# Designing a minibinder against a secondary thiamine-phosphate synthase

The target is a bacterial secondary thiamine-phosphate synthase enzyme. The site centers on an exposed β-strand edge, flanked by neighboring strands and a helix. The 63-residue starting binder pairs its first strand with that edge and lays its first helix across the sheet.

Target sequence: MKARTHYLWFNTKRRQEIIDITDEVSKQVEASEVREGLVLVSAMHISASVFVNDHESGLWDDILKWLLDFGPWQRVFYGEWDGQRKKRVIIKVLGE

Starting binder: GFEEEEEEEENAEEEIEEFLRILERAEGSGKAVVARFRRKGDAPPFEELSVEEARRILERLLQ

Predicted complex (target, then binder):
Amino acid sequence: MKARTHYLWFNTKRRQEIIDITDEVSKQVEASEVREGLVLVSAMHISASVFVNDHESGLWDDILKWLLDFGPWQRVFYGEWDGQRKKRVIIKVLGE
Amino acid sequence: GFEEEEEEEENAEEEIEEFLRILERAEGSGKAVVARFRRKGDAPPFEELSVEEARRILERLLQ
């Protein structure tokens, strides 16, 4: 079994902000050399979140296009709810 | 933006236990996502798991 831990540090300019971190999560999965396994992405403060969303709700005229293509559009977001201070996200990857 | 920091851990049992600890602490709070991946890919075709599903997998790895 292989394991990797990586930290992201955020200090957002706005008090509330949503940041797409999908590329960083993918980068860490690739860097772990794990071919299949689990990934955990966790905010480490009560006033921050990590969540998955397919698209911004205002762009759902692409829903029909998405269904026809069957492509994944899932993105991972960091949600800042009381920003302008340093906060941490942990990324853990483990598997084979 | 963000800044990056890396930490390597070598004990598999300790890694699994820490993963579980964080996952259980985040349960129901919207602070964390856990997902399964089954292949190397350019985009994350991640299968999001419930905390319960992830716990079952992790507990089997500890046996």

All structures and outcomes here are computed rather than measured, with each effect reflecting how a structure prediction model rates the interface. Each mutant carries swaps in the binder and is compared with the parent, the best design so far.

## Mutant 1

Problem: In the binder's first strand, Ala35 makes a backbone hydrogen bond to target Val39, and Phe37 spreads over a patch including target Val29, Val34 and Val93. What do A35M and F37A do?

Solution: The modelled interaction gets stronger, and this mutant becomes the parent. Both positions keep their backbone bonds. Met35 adds packing against target Val39 and Val76, while Ala37 covers less surface. Bulk may fit better at 35 than at 37, though neither swap is tested alone.

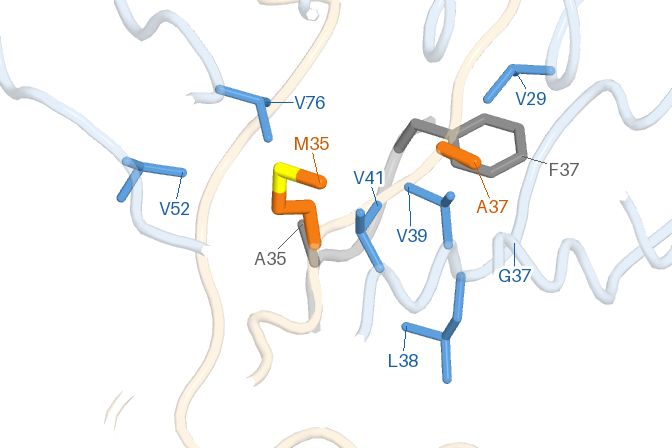
F37A and A35M near target Val29, Val39 and Val76, with old side chains gray, new ones orange and target residues blue. These views use one predicted model apiece and draw its polar contacts as dashes; a bond that most other predictions lack is treated as absent in the text.

## Mutant 2

Problem: Neither Glu4 in the binder's first helix nor Gly41 in a loop holds a lasting contact with the target. Do E4L and G41A matter?

Solution: The mutant scores below the parent and is set aside. The new residues also stay clear of the target, so contacts do not explain the loss.

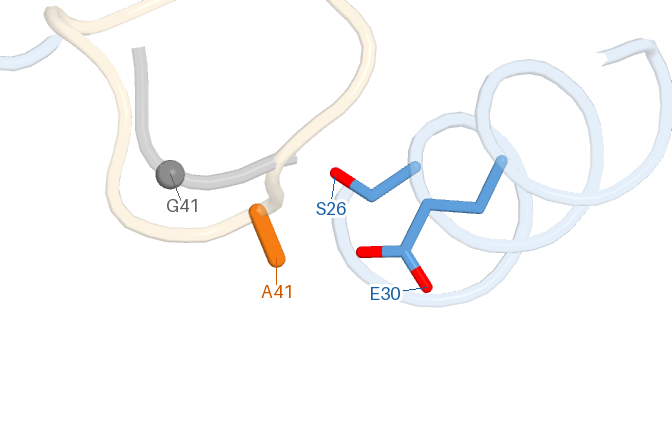
G41A near target Ser26 and Glu30, with the old binder laid onto the new pose.

## Mutant 3

Problem: From the binder's first helix, Phe19 rests on target Leu38, Val39, Leu40, Lys92 and Leu94, and Leu23 meets target Leu40. Binder strand residue Val34 grazes target Val39 and Leu40. What follows from F19L, L23I and V34F?

Solution: The modelled interaction gets much weaker, so the parent stays. Leu19 retains only target Leu40 and Leu94, and Ile23 loses its hold, although Phe34 gains target Leu38 and Leu40. Thinner packing beneath the helix is a likely cause.

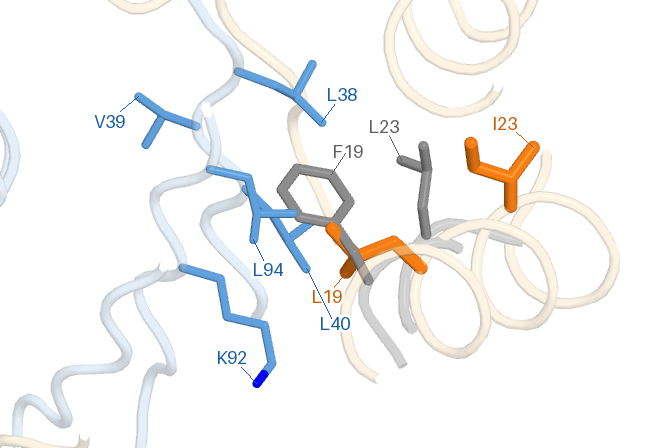
F19L and L23I with target Leu38, Leu40, Lys92 and Leu94.

## Mutant 4

Problem: Binder Met35 lies against target Val39 and Val76, while nearby Arg38 forms a salt bridge with target Glu36. How do M35F and R38K fare?

Solution: They score below the parent and are dropped. Phe35 reaches additional target residues, Val41 and Val52, but Lys38 fails to keep the salt bridge, and binder Leu23 and Ala37 lose packing. The rigid ring may unsettle its surroundings, or the missing bridge may be responsible.

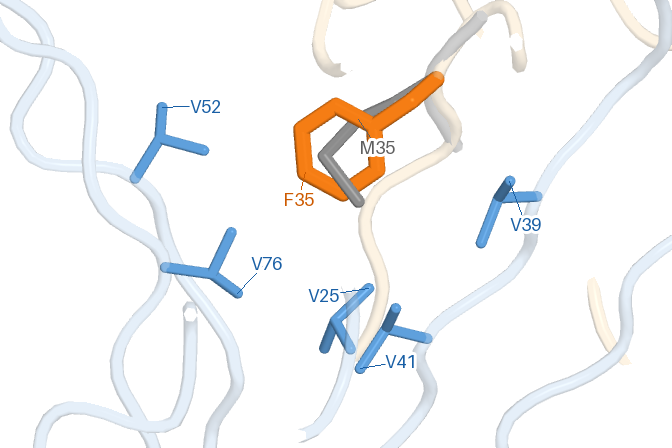
M35F among target Val39, Val41, Val52 and Val76.

## Mutant 5

Problem: Glu7 in the binder's first helix has no stable target partner, whereas Met35 touches target Val39 and Val76. What happens with E7T and M35Y?

Solution: The mutant falls far below the parent, which is retained. Thr7 only brushes the target. Tyr35 trades packing on target Val39 for Val52, and binder Val33 loses target Phe51 and Val52. A large ring tipped with a hydroxyl probably suits this valine cluster poorly.

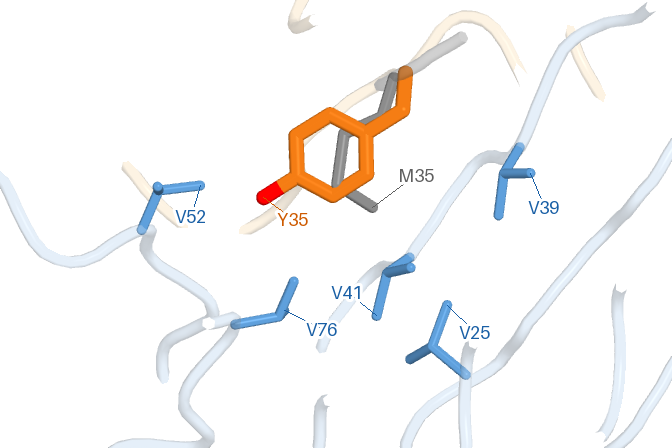
M35Y among target Val39, Val41, Val52 and Val76.

## Mutant 6

Problem: Binder loop residue Lys31 bonds through its backbone to target Ala43, and Pro45 in the second strand touches target Pro72. What is the effect of K31R and P45R?

Solution: The pair scores above the parent and is carried forward. Arg31 keeps the backbone bond, and Arg45 leans on target Phe70. Binder Pro44 gains target Ser26 and Val29, while binder Arg39 meets target Glu30 and escapes the like charge of target Arg35. Replacing proline may let the second strand settle against the target helix, but either swap could contribute.

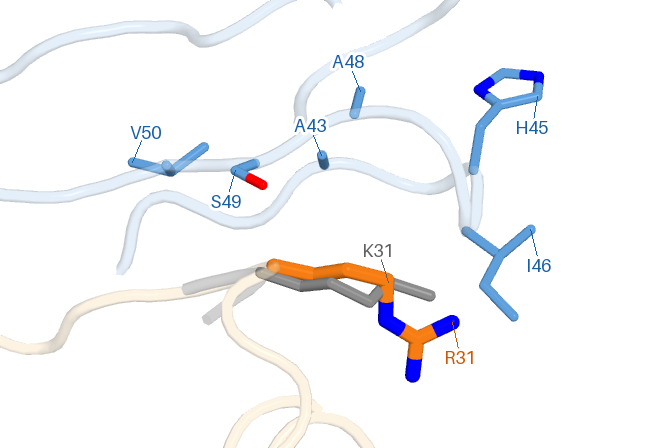
K31R beside target Ala43, His45 and Ile46.

## Mutant 7

Problem: Binder Phe19 occupies the patch around target Leu38, Leu40 and Leu94, and Leu61 in the second helix touches target Met1. Where do F19Y and L61A lead?

Solution: The modelled interaction becomes much weaker, and neither swap is kept. Tyr19 hydrogen bonds to the backbone of target Lys92, Val93 and Leu94 but leaves Leu38 and Val39. Ala61 hardly reaches target Met1. The polar bonds apparently fail to repay the lost hydrophobic packing.

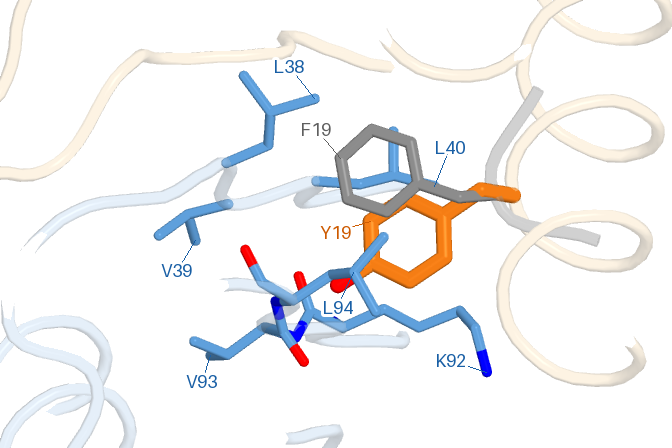
F19Y with target Leu38, Leu40, Lys92, Val93 and Leu94.

## Mutant 8

Problem: Binder Arg31 pairs with the backbone of target Ala43, and Met35 nestles against target Val39 and Val76. What comes of R31K and M35H?

Solution: The mutant scores far below the parent and is discarded. The pose shifts, with Lys31 touching target Ile46 and His35 packing only on target Val52. Since earlier parents carry Lys31, the likelier cause is polar histidine among nonpolar valines.

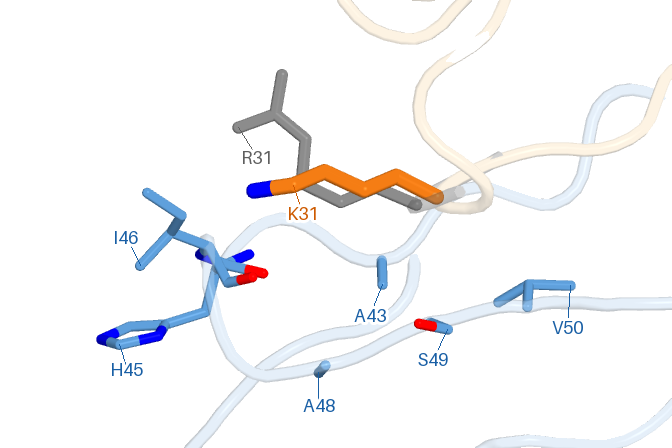
R31K beside target Ala43, His45 and Ile46.

## Mutant 9

Problem: Late in the binder's first strand, Arg38 lies against target Glu36 and Lys40 skims target Asp69. What do R38H and K40Y bring?

Solution: The modelled interaction is about unchanged, so the parent stays. His38 makes only faint contact, while Tyr40 finds target Phe70. The loss and gain may cancel, or both positions may matter little.

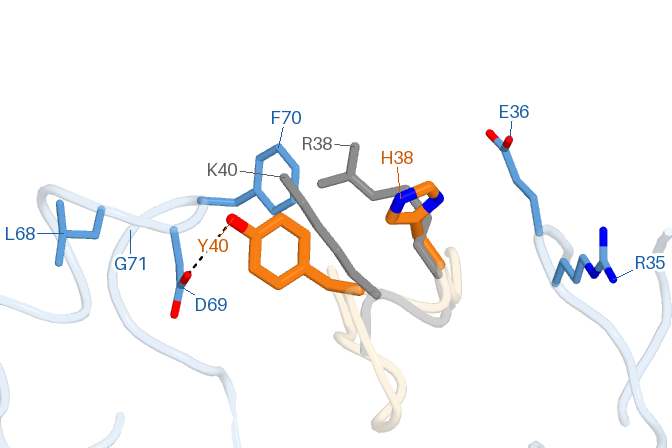
R38H and K40Y near target Arg35, Glu36, Asp69 and Phe70.

## Mutant 10

Problem: Binder Arg31 bonds to target Ala43, and Met35 contacts target Val39 and Val76. In the second strand, Glu48 touches target Val52 and makes a backbone hydrogen bond to target Gln74. How does a mutant with R31I, M35I and E48D compare?

Solution: It lands far below the parent and goes no further. Both isoleucines keep their backbone bonds, but Ile35 loses methionine's packing and Asp48 disengages. Shorter side chains at 35 and 48 plausibly cannot reach the valines.

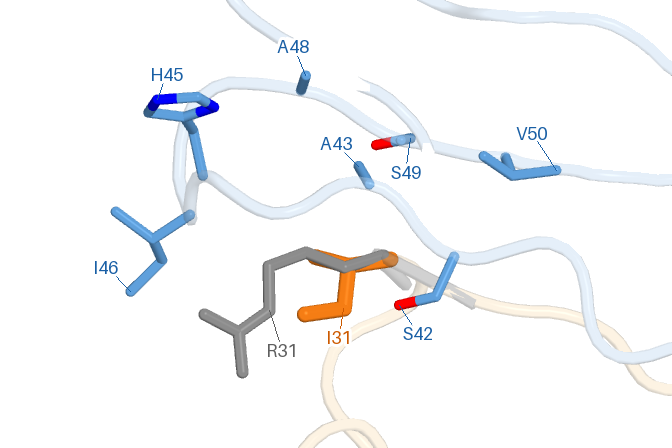
R31I near target Ser42, Ala43 and Ile46.

## Mutant 11

Problem: Binder Val33 pairs with target Val41 and touches target Val50, Phe51 and Val52. Met35 sits on target Val39 and Val76, and Pro44 on target Ser26, Val29 and Glu30. What results from V33P, M35L and P44A?

Solution: A much weaker modelled interaction leaves the parent in place. Pro33 packs only against target Val50, Leu35 keeps just its backbone bond, and Ala44 stays on the target helix. Binder Gly30 loses its backbone bond to target Val50. Proline may distort the strand, and branched leucine may be a poor substitute for methionine.

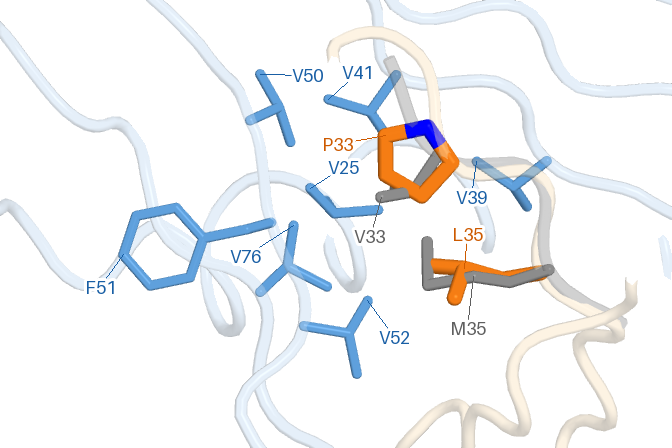
V33P and M35L with target Val39, Val41, Val50 and Val76.

## Mutant 12

Problem: Glu15 in the binder's first helix touches target Ala3 and forms a salt bridge with target Lys92. Binder Pro44 lies on the target helix. What do E15K and P44V change?

Solution: The mutant scores level with the parent and is not adopted. Lys15 keeps target Ala3 without the bridge, and Val44 holds target Ser26 and Val29. The bridge seems dispensable, as charge pairs exposed to water often are.

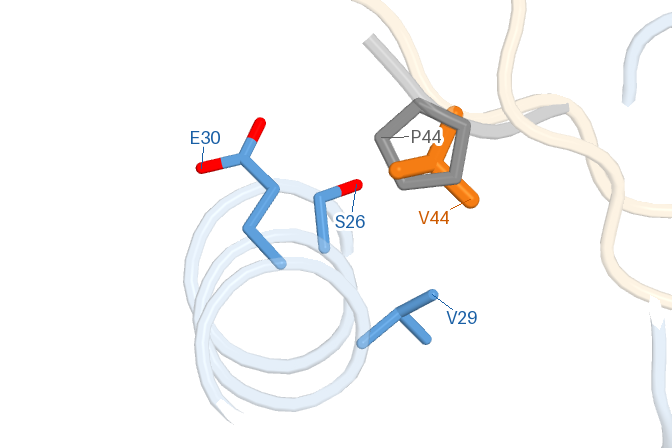
P44V against target Ser26, Val29 and Glu30.

## Mutant 13

Problem: Binder Arg39 contacts target Glu30 and Arg35, while second-strand Phe46 covers target Thr22, Val25, Ser26 and Val29. How do R39M and F46L perform?

Solution: The modelled interaction holds about steady, and the parent remains. Met39 preserves the backbone bond and packing with target Arg35, whereas Leu46 makes only glancing contacts. The ring may be unnecessary in this setting, or Met39 may offset its loss.

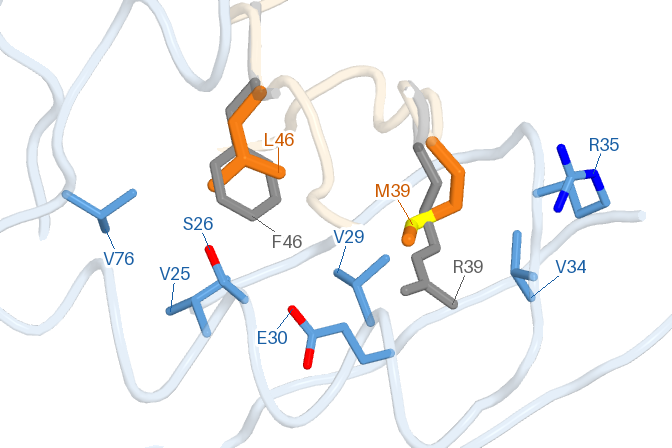
F46L and R39M near target Val25, Val29, Glu30 and Arg35.

## Mutant 14

Problem: In the binder's first strand, Ala32 touches target Ser42 and Ala37 pairs with target Gly37. Second-helix Leu58 rests on target Leu38. What happens with A32M, A37R and L58R?

Solution: The mutant scores far below the parent and is rejected. Met32 adds target Leu40 and Arg37 forms a salt bridge with target Glu30, but Arg58 scarcely meets the target and binder Arg39 loses its packing. Crowding along the strand, or a charge beside the target's leucines, could outweigh the gains.

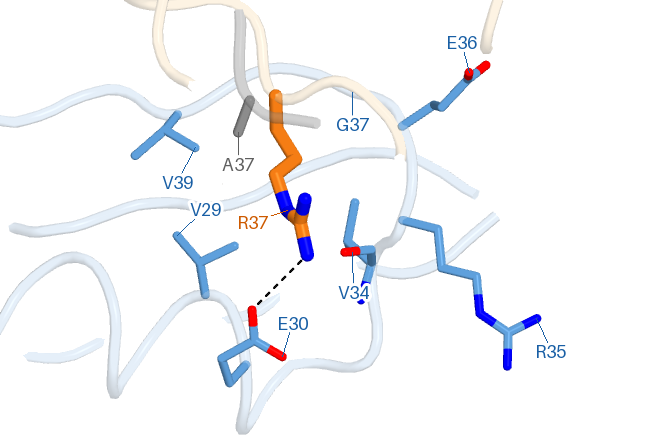
A37R with target Val29, Glu30, Val34 and Gly37.

## Mutant 15

Problem: Ala12 in the binder's first helix touches target Met1, and Ala43 in its second strand grazes target Glu30. What is the effect of A12D and A43L?

Solution: The two designs score alike, and the parent continues. Asp12 still meets target Met1, and Leu43 picks up target Trp73. These contacts probably contribute little.

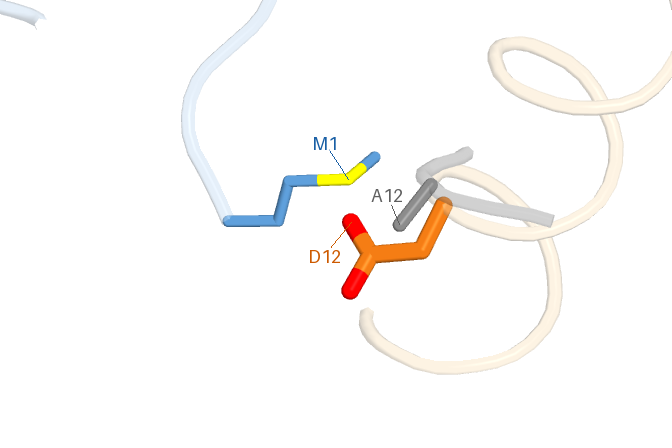
A12D beside target Met1.

## Mutant 16

Problem: Binder Gly1 has no lasting target contact, Val33 lies against target Val50, Phe51 and Val52, and Arg39 meets target Glu30 and Arg35. Where do G1S, V33A and R39M lead?

Solution: The modelled interaction gets stronger, making this the new parent. Ser1 stays free, Ala33 keeps only its backbone bond to target Val41, and Met39 holds target Arg35. Binder Arg31 gains target Ile46. A smaller residue at 33 may let the strand seat more comfortably, but the contacts give no clear explanation and no swap is isolated.

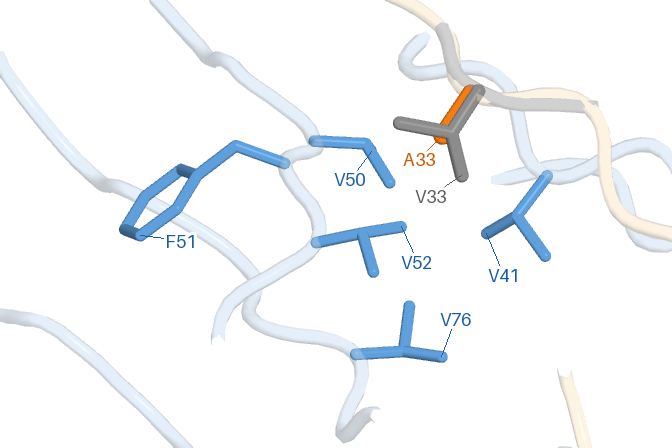
V33A with target Val41, Val50, Phe51 and Val52.

## Mutant 17

Problem: Where a binder loop enters the second strand, Asp42 and Ala43 lightly touch target Glu30. What do D42R and A43R do?

Solution: The modelled interaction hardly changes, so the parent is kept. Both arginines skim target Glu30, and Arg43 also brushes target Asp23. Neither forms a salt bridge, which may be why the complementary charge adds nothing evident.

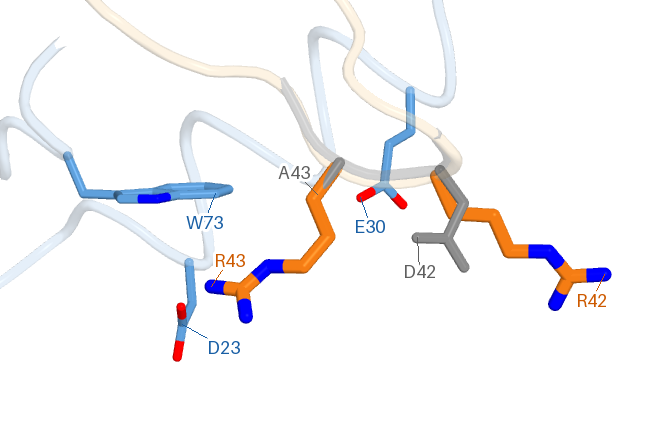
A43R and D42R near target Asp23, Glu30 and Trp73.

## Mutant 18

Problem: Ala26 in the binder's first helix just reaches target Ser42, and Phe46 covers target Thr22, Val25, Ser26 and Val29. How do A26N and F46L fare?

Solution: They score far below the parent and are not kept. The predicted placement is too uncertain to interpret contacts. Because F46L is tolerated in mutant 13, suspicion falls on Asn26, which is larger than alanine and less suited to helices, though the parent differs here.

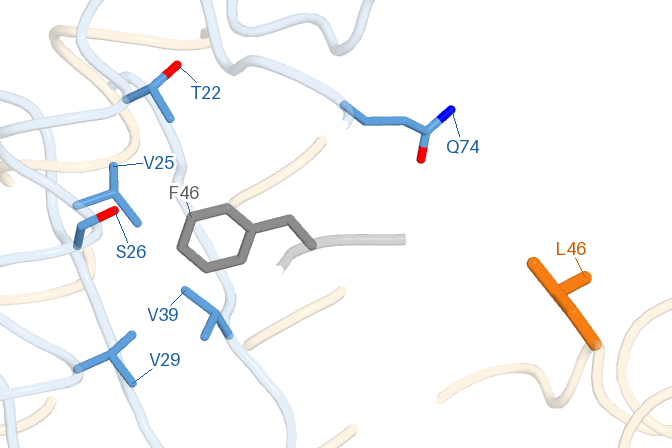
F46L near target Thr22, Val25, Ser26 and Val29, with the mutant laid onto the parent's pose.

## What the target wants

The best design is mutant 16, which scores far above the start and has a confidently predicted interface. It carries G1S, K31R, V33A, A35M, F37A, R39M and P45R.

Final binder: SFEEEEEEEENAEEEIEEFLRILERAEGSGRAAVMRARMKGDAPRFEELSVEEARRILERLLQ

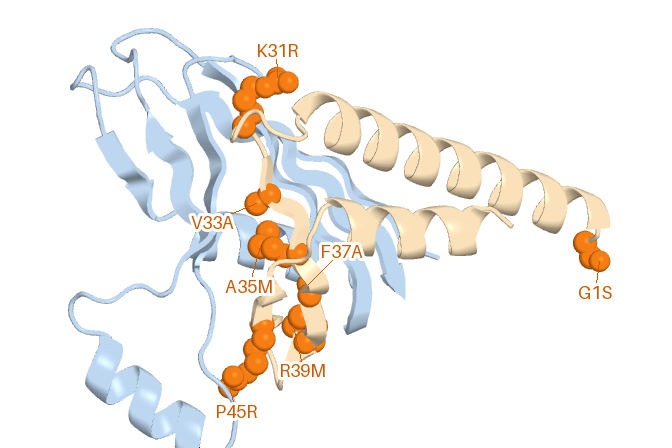
The final complex, with the target pale blue, the binder pale orange and side chains that differ from the start as orange spheres.

The predictions favor a binder that extends the target's sheet, with backbone bonds from positions 31, 33, 35, 37 and 39 to target Ala43, Val41, Val39, Gly37 and Arg35. The preferred pattern places small alanines at 33 and 37 around a flexible Met35, which reaches target Val39, Val52 and Val76.

Hydrophobic packing supports that strand. Binder Phe19, Ile22, Leu23, Ile57 and Leu58 cover the patch around target Leu38 and Leu40. Binder Pro44 and Phe46 meet the target helix, though each is replaced without loss in one mutant, and the long side chains of Arg45 and Glu48 reach target Trp73 and Val52.

The predictions disfavor mutants with rings or branched side chains at 35, leucine or tyrosine at 19, proline at 33, or arginines at 37 and 58, although each of these comes with other swaps. Charge changes at 15, 42 and 43 make little difference. Overall, they favor undisturbed strand pairing and well-fitted nonpolar side chains over extra bulk or added polar bonds.